The site on this DUF2442 domain-containing protein from Burkholderiaceae posed a mixed chemical problem: an antibody Fv had to meet a run of acidic residues, several arginines, and a strand and loop rich in small side chains. All structures and binding outcomes here were predicted from modeled complexes, not measured.

Target sequence: MINRVRPIAIAVTVEENSFTVHLKDGRTLRVPWRPYPNLLAATPQQKKAVRISAPGGGLHWDQLDEDISVRGLMRDAERRYLEERPKSVAVAVKVDINDL

Starting Fv: VH: QVQLVQSGAEVKKPGASVKVSCKASGYTFTNYYMHWVRQAPGQGLEWMGRINAKNGDTKYAPRLQDRVTMTRDTSTSTVYMELSSLRSEDTAVYYCARSKPNRKTGLDYWGQGTTVTVSS VL: DVVMTQSPLSLPVTLGQPASISCKSSQSLVDDDGDDLLNWFQQRPGQSPRRLIYEAAVQFSGVPDRFSGSGSGTDFTLKISRVEAEDVGVYYCMQNLQLPYTFGQGTRLEIK

Structure prediction before any mutation:
């Protein structure tokens, strides 16, 4: 089923205030450090030391004891979007992790 | 580096108690759960219970809840598992194993194991 | 309690050939987030269990690429694409959806 297709990360780009996950299907997801305390507290060099486990479902910062599923990242990003939107406006957020 | 180092082997008689320790290092001890899992000789794995290192809250396997007690000492980053009224069927290797707060990653690091032998 | 059933219990494999291990749960392992809370462990002879896979399909760091997990709901599979001598040991699945956590019986992988 389409809803059970797991997202596949192919690259991670690290910046000062965020990191960006590049997915096989062409999507990108920019993630702030704040929700991940071990990452937030890390040095720039430690933040850059990320690896993607086969086949692309997990991100790992071995020096920081941090293992993050790509599916979980996408779900958390959708939750942050919903929590940060104006309360007076009902906005239909696409909840399908494969949403276009 | 995350390490879980357990106390040494124990030989006990039926009816006695045993207390096994697990010292954690390489991470912030109070942010994680610690679990205990045992393995009888030639057998599979049995989950015994867990303790929240921050507040000491415990959950025990129903089969063992009358006999097992787990505690922790945050000043030494150590958890303890005590099993009372020992029987020969309690002969096993006892492992401590860590889990993260959300627990989705299951039991991510394991101690080296402590052999407990219960014999007359 | 959730019953976890592994098959086969003994798996002799020729070096370099694939291996496949089944794990079936007595009830769905899907949590409220839609994640399958199923883990795989390797226990080499004389050693502690070692983490391999969480959420049915996500490798832990340091796990060789030849190990992969798949499945959902109640039916899960661990695959080794090309068995190496160091892969000898017992493999366990575990559910962490609800307490008590429960393990499969184990699958002993041996080189024939």

Numbering ran sequentially along each chain rather than by an antibody scheme. Each round tested mutations on the incumbent, the best design up to that point.

Round 1 made light-chain F60->Y in CDR-L2, where the phenylalanine grazed target H60. Our calculations indicated that the mutation was about neutral toward complex formation, and it was not kept. The tyrosine also only grazed target H60, so its hydroxyl apparently added little.

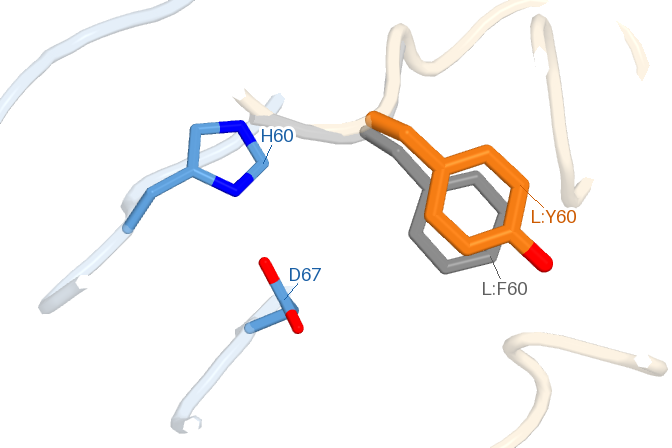
Light-chain F60->Y beside target H60 and D67, with the old side chain gray, the new one orange and target residues blue. Throughout, dashed lines are the polar contacts of just the one model drawn; some don't hold up in repeat predictions, and the text doesn't count them.

Round 2 paired heavy-chain R98->Q with light-chain D35->E, at residues that formed salt bridges to target D65 and R75, respectively. In the model, the variant looked like a far worse binder than the incumbent. It could not be placed reliably on the target. Removing one charge and extending the other may have upset both bridges.

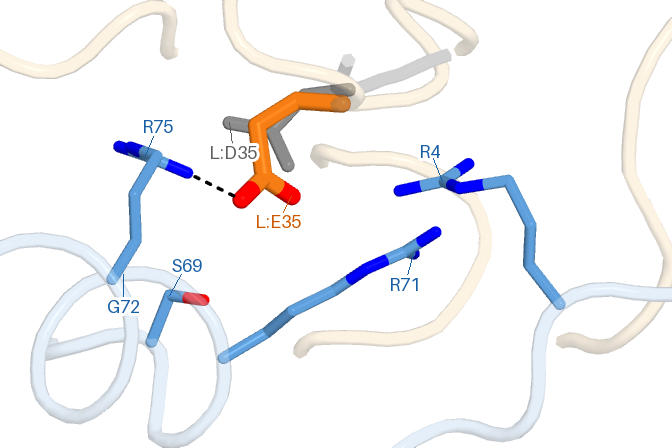
Light-chain D35->E near target R71 and R75.

Round 3 combined heavy-chain K104->R with light-chain V58->I. The lysine sat near the like charge of target R75, and the valine rested on target G57. Modeling suggested that the binder lost affinity. No dependable pose emerged, so contacts could not explain the loss or assign it to either mutation.

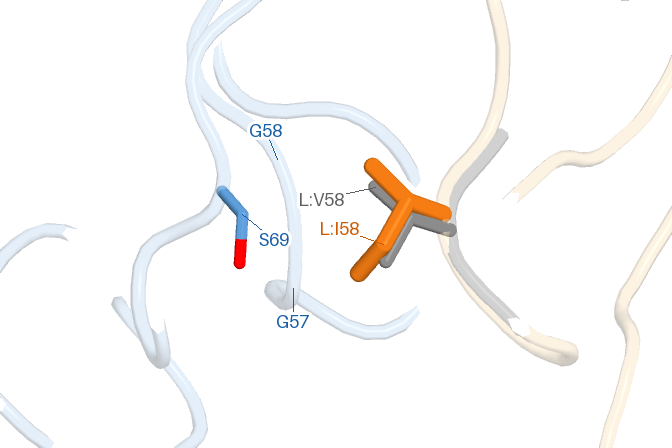
Light-chain V58->I near target G57, G58 and S69.

Round 4 tried heavy-chain Y27->R and light-chain Y54->R. The first tyrosine brushed target D65, and the second, a framework residue, brushed target D67, I68 and S69. Set against the incumbent, the variant was inferior in predicted binding. Light-chain R54 hydrogen-bonded to the backbone of target D67, but heavy-chain K100 lost its salt bridge to that aspartate, and light-chain bonds to target S53 and S69 disappeared. The arginine may have disturbed existing pairings.

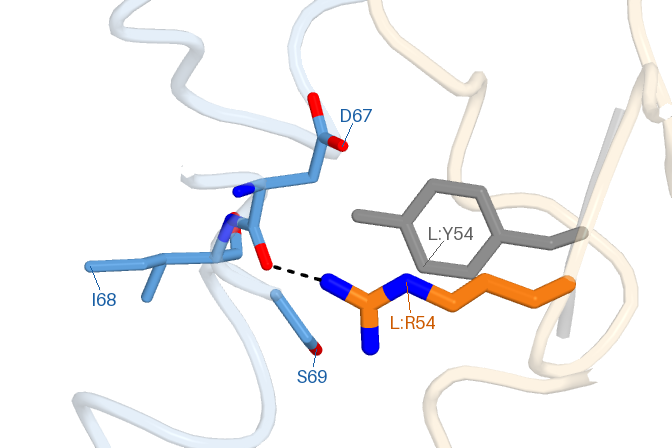
Light-chain Y54->R beside target D67, I68 and S69.

Round 5 made light-chain A57->Y and Q59->S in CDR-L2. The alanine lay against target R6, while the glutamine touched target A54 and bonded through its backbone to target S53 and H60. Our calculations indicated that the pair favored complex formation, and the variant became the incumbent. The tyrosine reached target G57 as well as R6, and the serine kept the backbone bonds while adding a hydrogen bond to the backbone of target A54. Broader packing and a short, well-placed hydroxyl could both have helped.

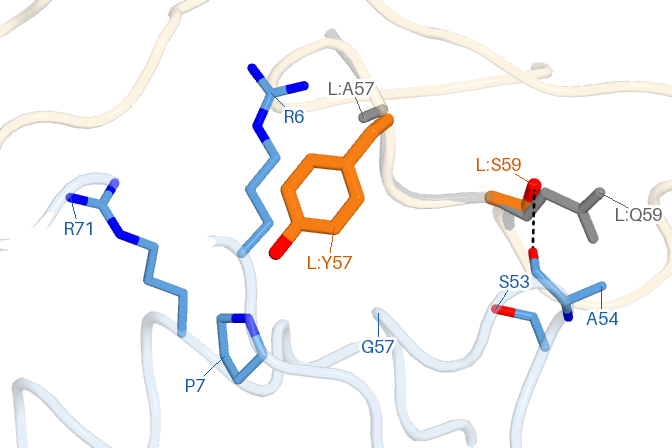
Light-chain A57->Y and Q59->S with target R6, S53, A54 and G57.

Round 6 joined light-chain F60->Y to light-chain N96->D in CDR-L3. The phenylalanine skimmed target H60 and D67, and the asparagine had no lasting contact. The modeled variant looked like a better binder than the incumbent and replaced it. Neither new residue made a firm contact, although light-chain Y54 now rested on target H60. The added negative charge might have acted indirectly, but the contacts left the cause unclear.

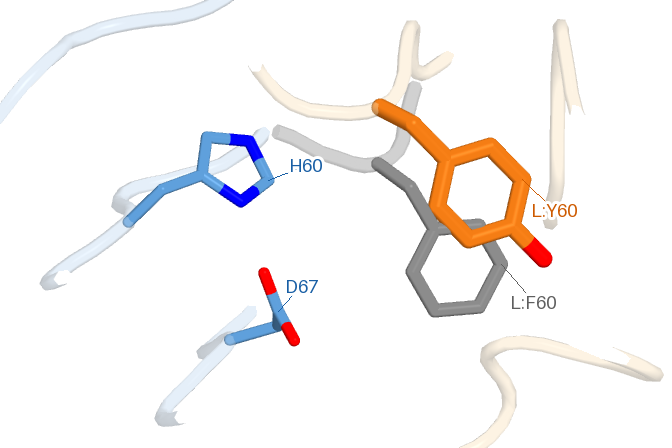
Light-chain F60->Y near target H60 and D67.

Round 7 introduced light-chain D35->E and Y57->R. The aspartate bridged to target R71 and R75, and the tyrosine covered target R6, P55 and G57. Modeling suggested that the binder lost much of its affinity, and the pose was uncertain. An arginine beside target R6 could have been repelled, though the longer glutamate, shared with round 2, was also suspect.

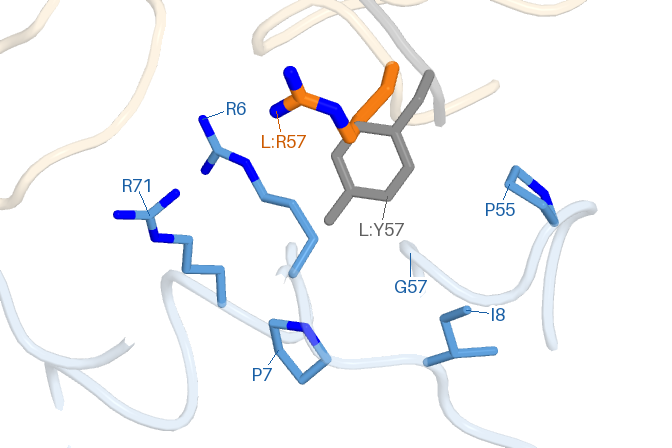
Light-chain Y57->R near target R6, P55 and G57.

Round 8 tested light-chain V58->I alone, where the valine lay on target G57. Compared with the incumbent, its predicted binding was superior, and the mutation was carried forward. Isoleucine kept the same partner, and its extra carbon probably filled the space over the glycine better. This pointed to heavy-chain K104->R as the liability in round 3, although the background had since changed.

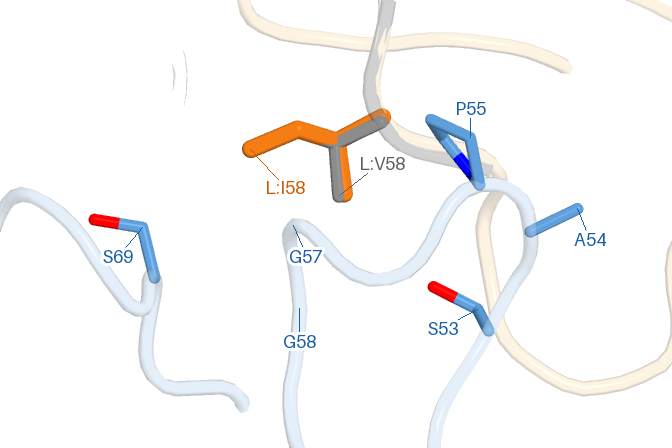
Light-chain V58->I with target P55, G57 and S69.

Round 9 made light-chain D33->Q in CDR-L1, where the aspartate leaned on target R75 and formed a salt bridge with it. Our calculations indicated a roughly neutral effect on complex formation, so the incumbent stayed. Glutamine still lay against target R75, and its backbone bonded to target R71, perhaps offsetting the lost charge pair.

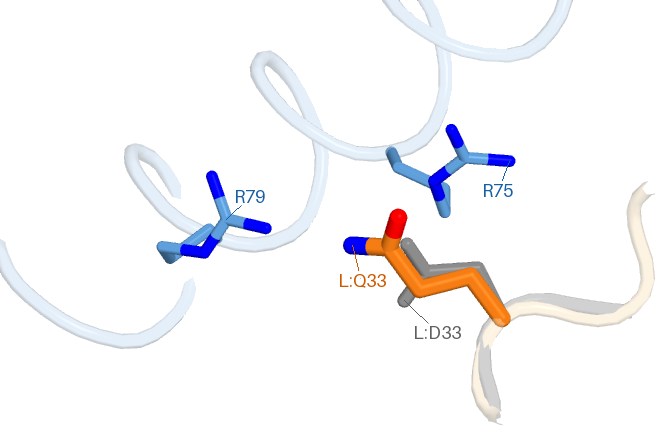
Light-chain D33->Q beside target R75 and R79.

Round 10 tried heavy-chain K100->Y in CDR-H3. The lysine formed salt bridges with target D65 and D67 and hydrogen-bonded to the backbone of the former. The variant looked like a worse binder than the incumbent in the prediction. Tyrosine found no stable contact, presumably because a neutral ring could not replace a flexible cation between two carboxylates.

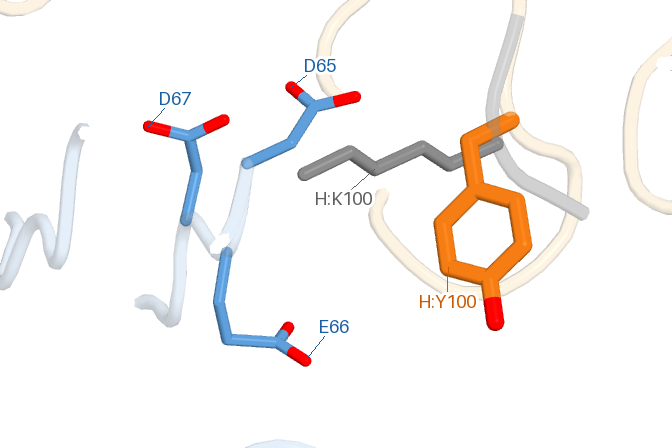
Heavy-chain K100->Y with target D65, E66 and D67.

Round 11 combined light-chain Y54->Q and S59->T. The tyrosine rested on target H60, and the serine bonded to target S53 and A54. Modeling suggested that the binder lost affinity sharply. Threonine preserved the serine's contacts, whereas glutamine lost hold of the target. The missing aromatic packing was the likelier cause, though the threonine methyl was not tested separately.

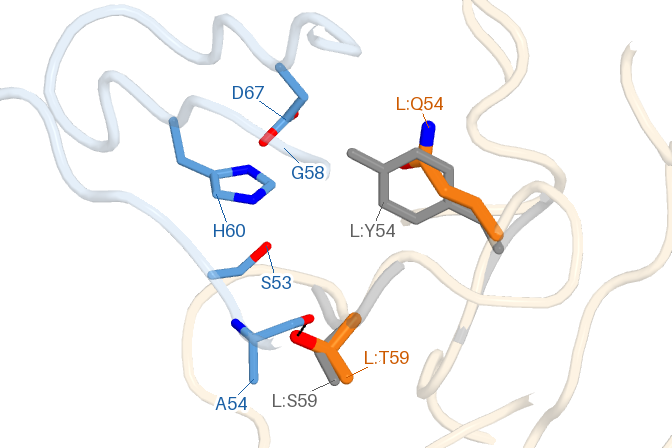
Light-chain Y54->Q and S59->T with target S53, A54 and H60.

Round 12 made light-chain Y54->L and Y60->H, replacing one tyrosine that lay against target H60 and another that grazed target S53. Set against the incumbent, the variant was far inferior in computed binding. Neither replacement held a contact, and heavy-chain K100 lost its salt bridges. Together with rounds 4 and 11, this hinted that the ring at light-chain 54 mattered, although each test included another mutation.

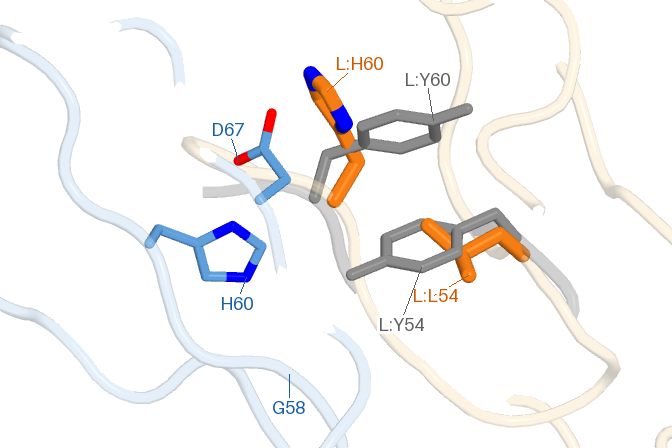
Light-chain Y54->L and Y60->H near target G58, H60 and D67.

Round 13 paired light-chain D33->R and Y57->W. The aspartate bridged to target R75, and the tyrosine lay over target R6 and P55. Our calculations indicated that the pair strongly disfavored complex formation. Arginine made only a backbone hydrogen bond to target R75, while tryptophan kept the tyrosine's partners and added target G57. Since neutral glutamine had been tolerated at light-chain 33, charge repulsion was plausible, but the larger ring could also have cost something.

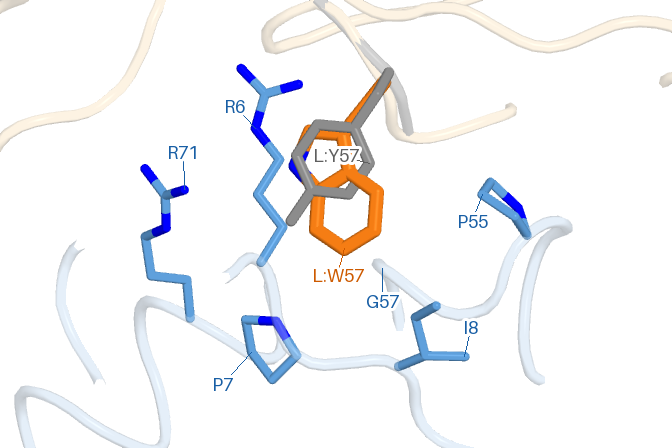
Light-chain Y57->W beside target R6, P55 and G57.

Round 14 applied light-chain Y57->A and S59->Q, restoring the starting residues. The tyrosine touched target R6 and P55, and the serine bonded to target S53 and A54. The modeled variant looked like a much worse binder than the incumbent. Alanine reached only target R6, and glutamine lacked the hydrogen bonds to target A54, consistent with undoing the gain of round 5.

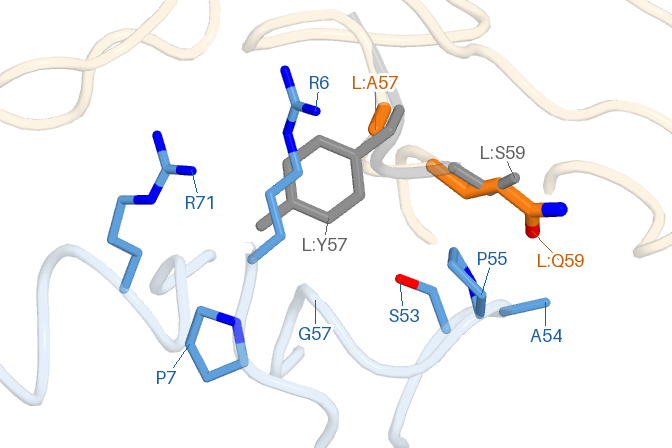
Light-chain Y57->A and S59->Q with target R6, S53, A54 and P55.

Round 15 combined heavy-chain T105->P with light-chain S59->Q. The threonine brushed target D67, and the serine engaged target S53 and A54. Modeling suggested a large loss of affinity. Proline remained at the margin of the interface, while glutamine kept the main-chain bonds but lacked the side-chain bond to target A54. That missing bond was a likely cause, though proline might also have strained CDR-H3.

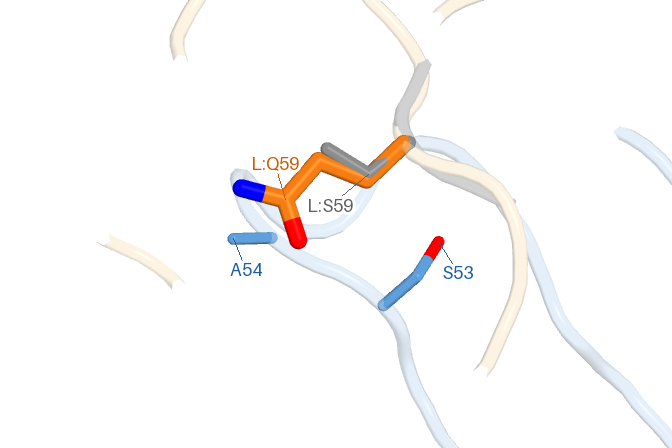
Light-chain S59->Q beside target S53 and A54.

Round 16 tested light-chain S59->W alone, at the same serine bonded to target S53 and A54. Compared with the incumbent, its predicted binding was far inferior. Tryptophan pressed against both residues but lost the hydrogen bonds to target A54. Extra surface apparently could not replace a close polar fit.

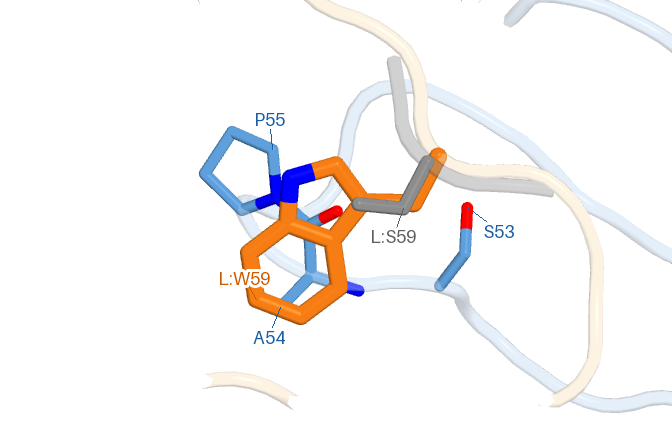
Light-chain S59->W with target S53, A54 and P55.

Round 17 made light-chain A56->G and Y57->A. The alanine grazed target R6, and the tyrosine covered target R6 and P55. Our calculations indicated that the pair disfavored complex formation. Both new residues stayed near target R6, but the packing against target P55 was gone. With light-chain S59 intact, this suggested a role for the ring itself, although glycine may also have loosened the loop.

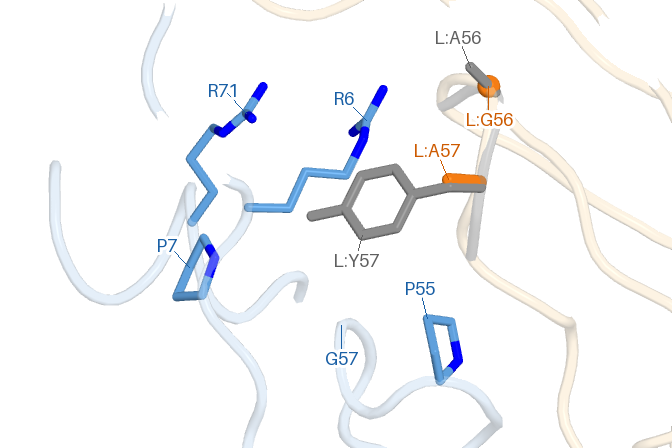
Light-chain A56->G and Y57->A near target R6, P55 and G57.

Round 18 tried light-chain E55->S and I58->H. The glutamate skimmed target S69, and the isoleucine rested on target G57. In the model, the variant looked like a far worse binder than the incumbent. Serine made no lasting contact and histidine still met target G57, but the Fv shifted, losing hydrogen bonds to target S53 and D67. A polar ring may have fitted poorly where an aliphatic group had sat, though the mutations were not separated.

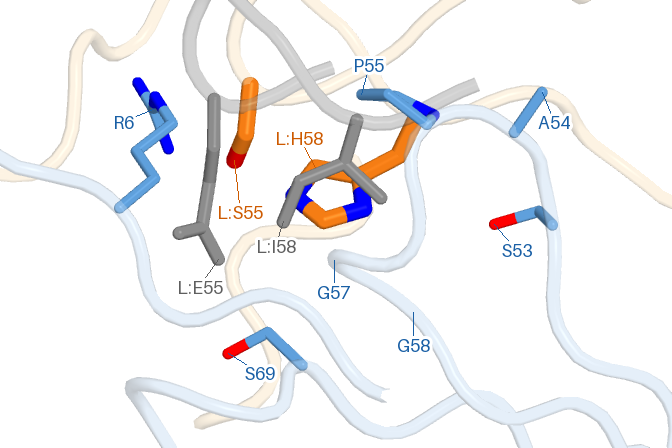
Light-chain E55->S and I58->H with target S53, G57 and S69.

The best design overall was the incumbent from round 8, carrying light-chain A57->Y, V58->I, Q59->S, F60->Y and N96->D. It was predicted to bind far better than the start, with a confidently modeled interface.

Final Fv: VH: QVQLVQSGAEVKKPGASVKVSCKASGYTFTNYYMHWVRQAPGQGLEWMGRINAKNGDTKYAPRLQDRVTMTRDTSTSTVYMELSSLRSEDTAVYYCARSKPNRKTGLDYWGQGTTVTVSS VL: DVVMTQSPLSLPVTLGQPASISCKSSQSLVDDDGDDLLNWFQQRPGQSPRRLIYEAYISYSGVPDRFSGSGSGTDFTLKISRVEAEDVGVYYCMQDLQLPYTFGQGTRLEIK

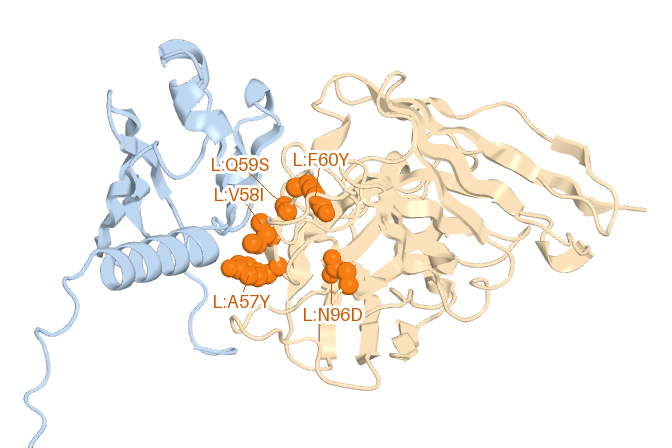
The final complex, with the target pale blue, the binder pale orange and side chains that differ from the start as orange spheres.

The predictions favored a CDR-L2 fitted closely to the target's small residues. That meant serine at light-chain 59 to bond with the backbone of target A54, isoleucine at light-chain 58 over target G57, and tyrosine at light-chain 57 against target R6 and P55. Tyrosine at light-chain 54, against target H60, also seemed preferred, although evidence for both tyrosines came only from paired mutations.

Around that loop, the predictions favored complementary charge. Heavy-chain R98, K100 and R103 faced target D65, E66 and D67, with the lysine the best supported, while light-chain D33, D35 and D36 faced target R75, R71 and R6. Light-chain 33 also accepted neutral glutamine. The clearest things to avoid were bulk at light-chain 59 and loss of the cation at heavy-chain 100. Less certainly, the predictions argued against arginine at light-chain 33 or 57, glutamate at light-chain 35, histidine at light-chain 58, and removal of either packing tyrosine.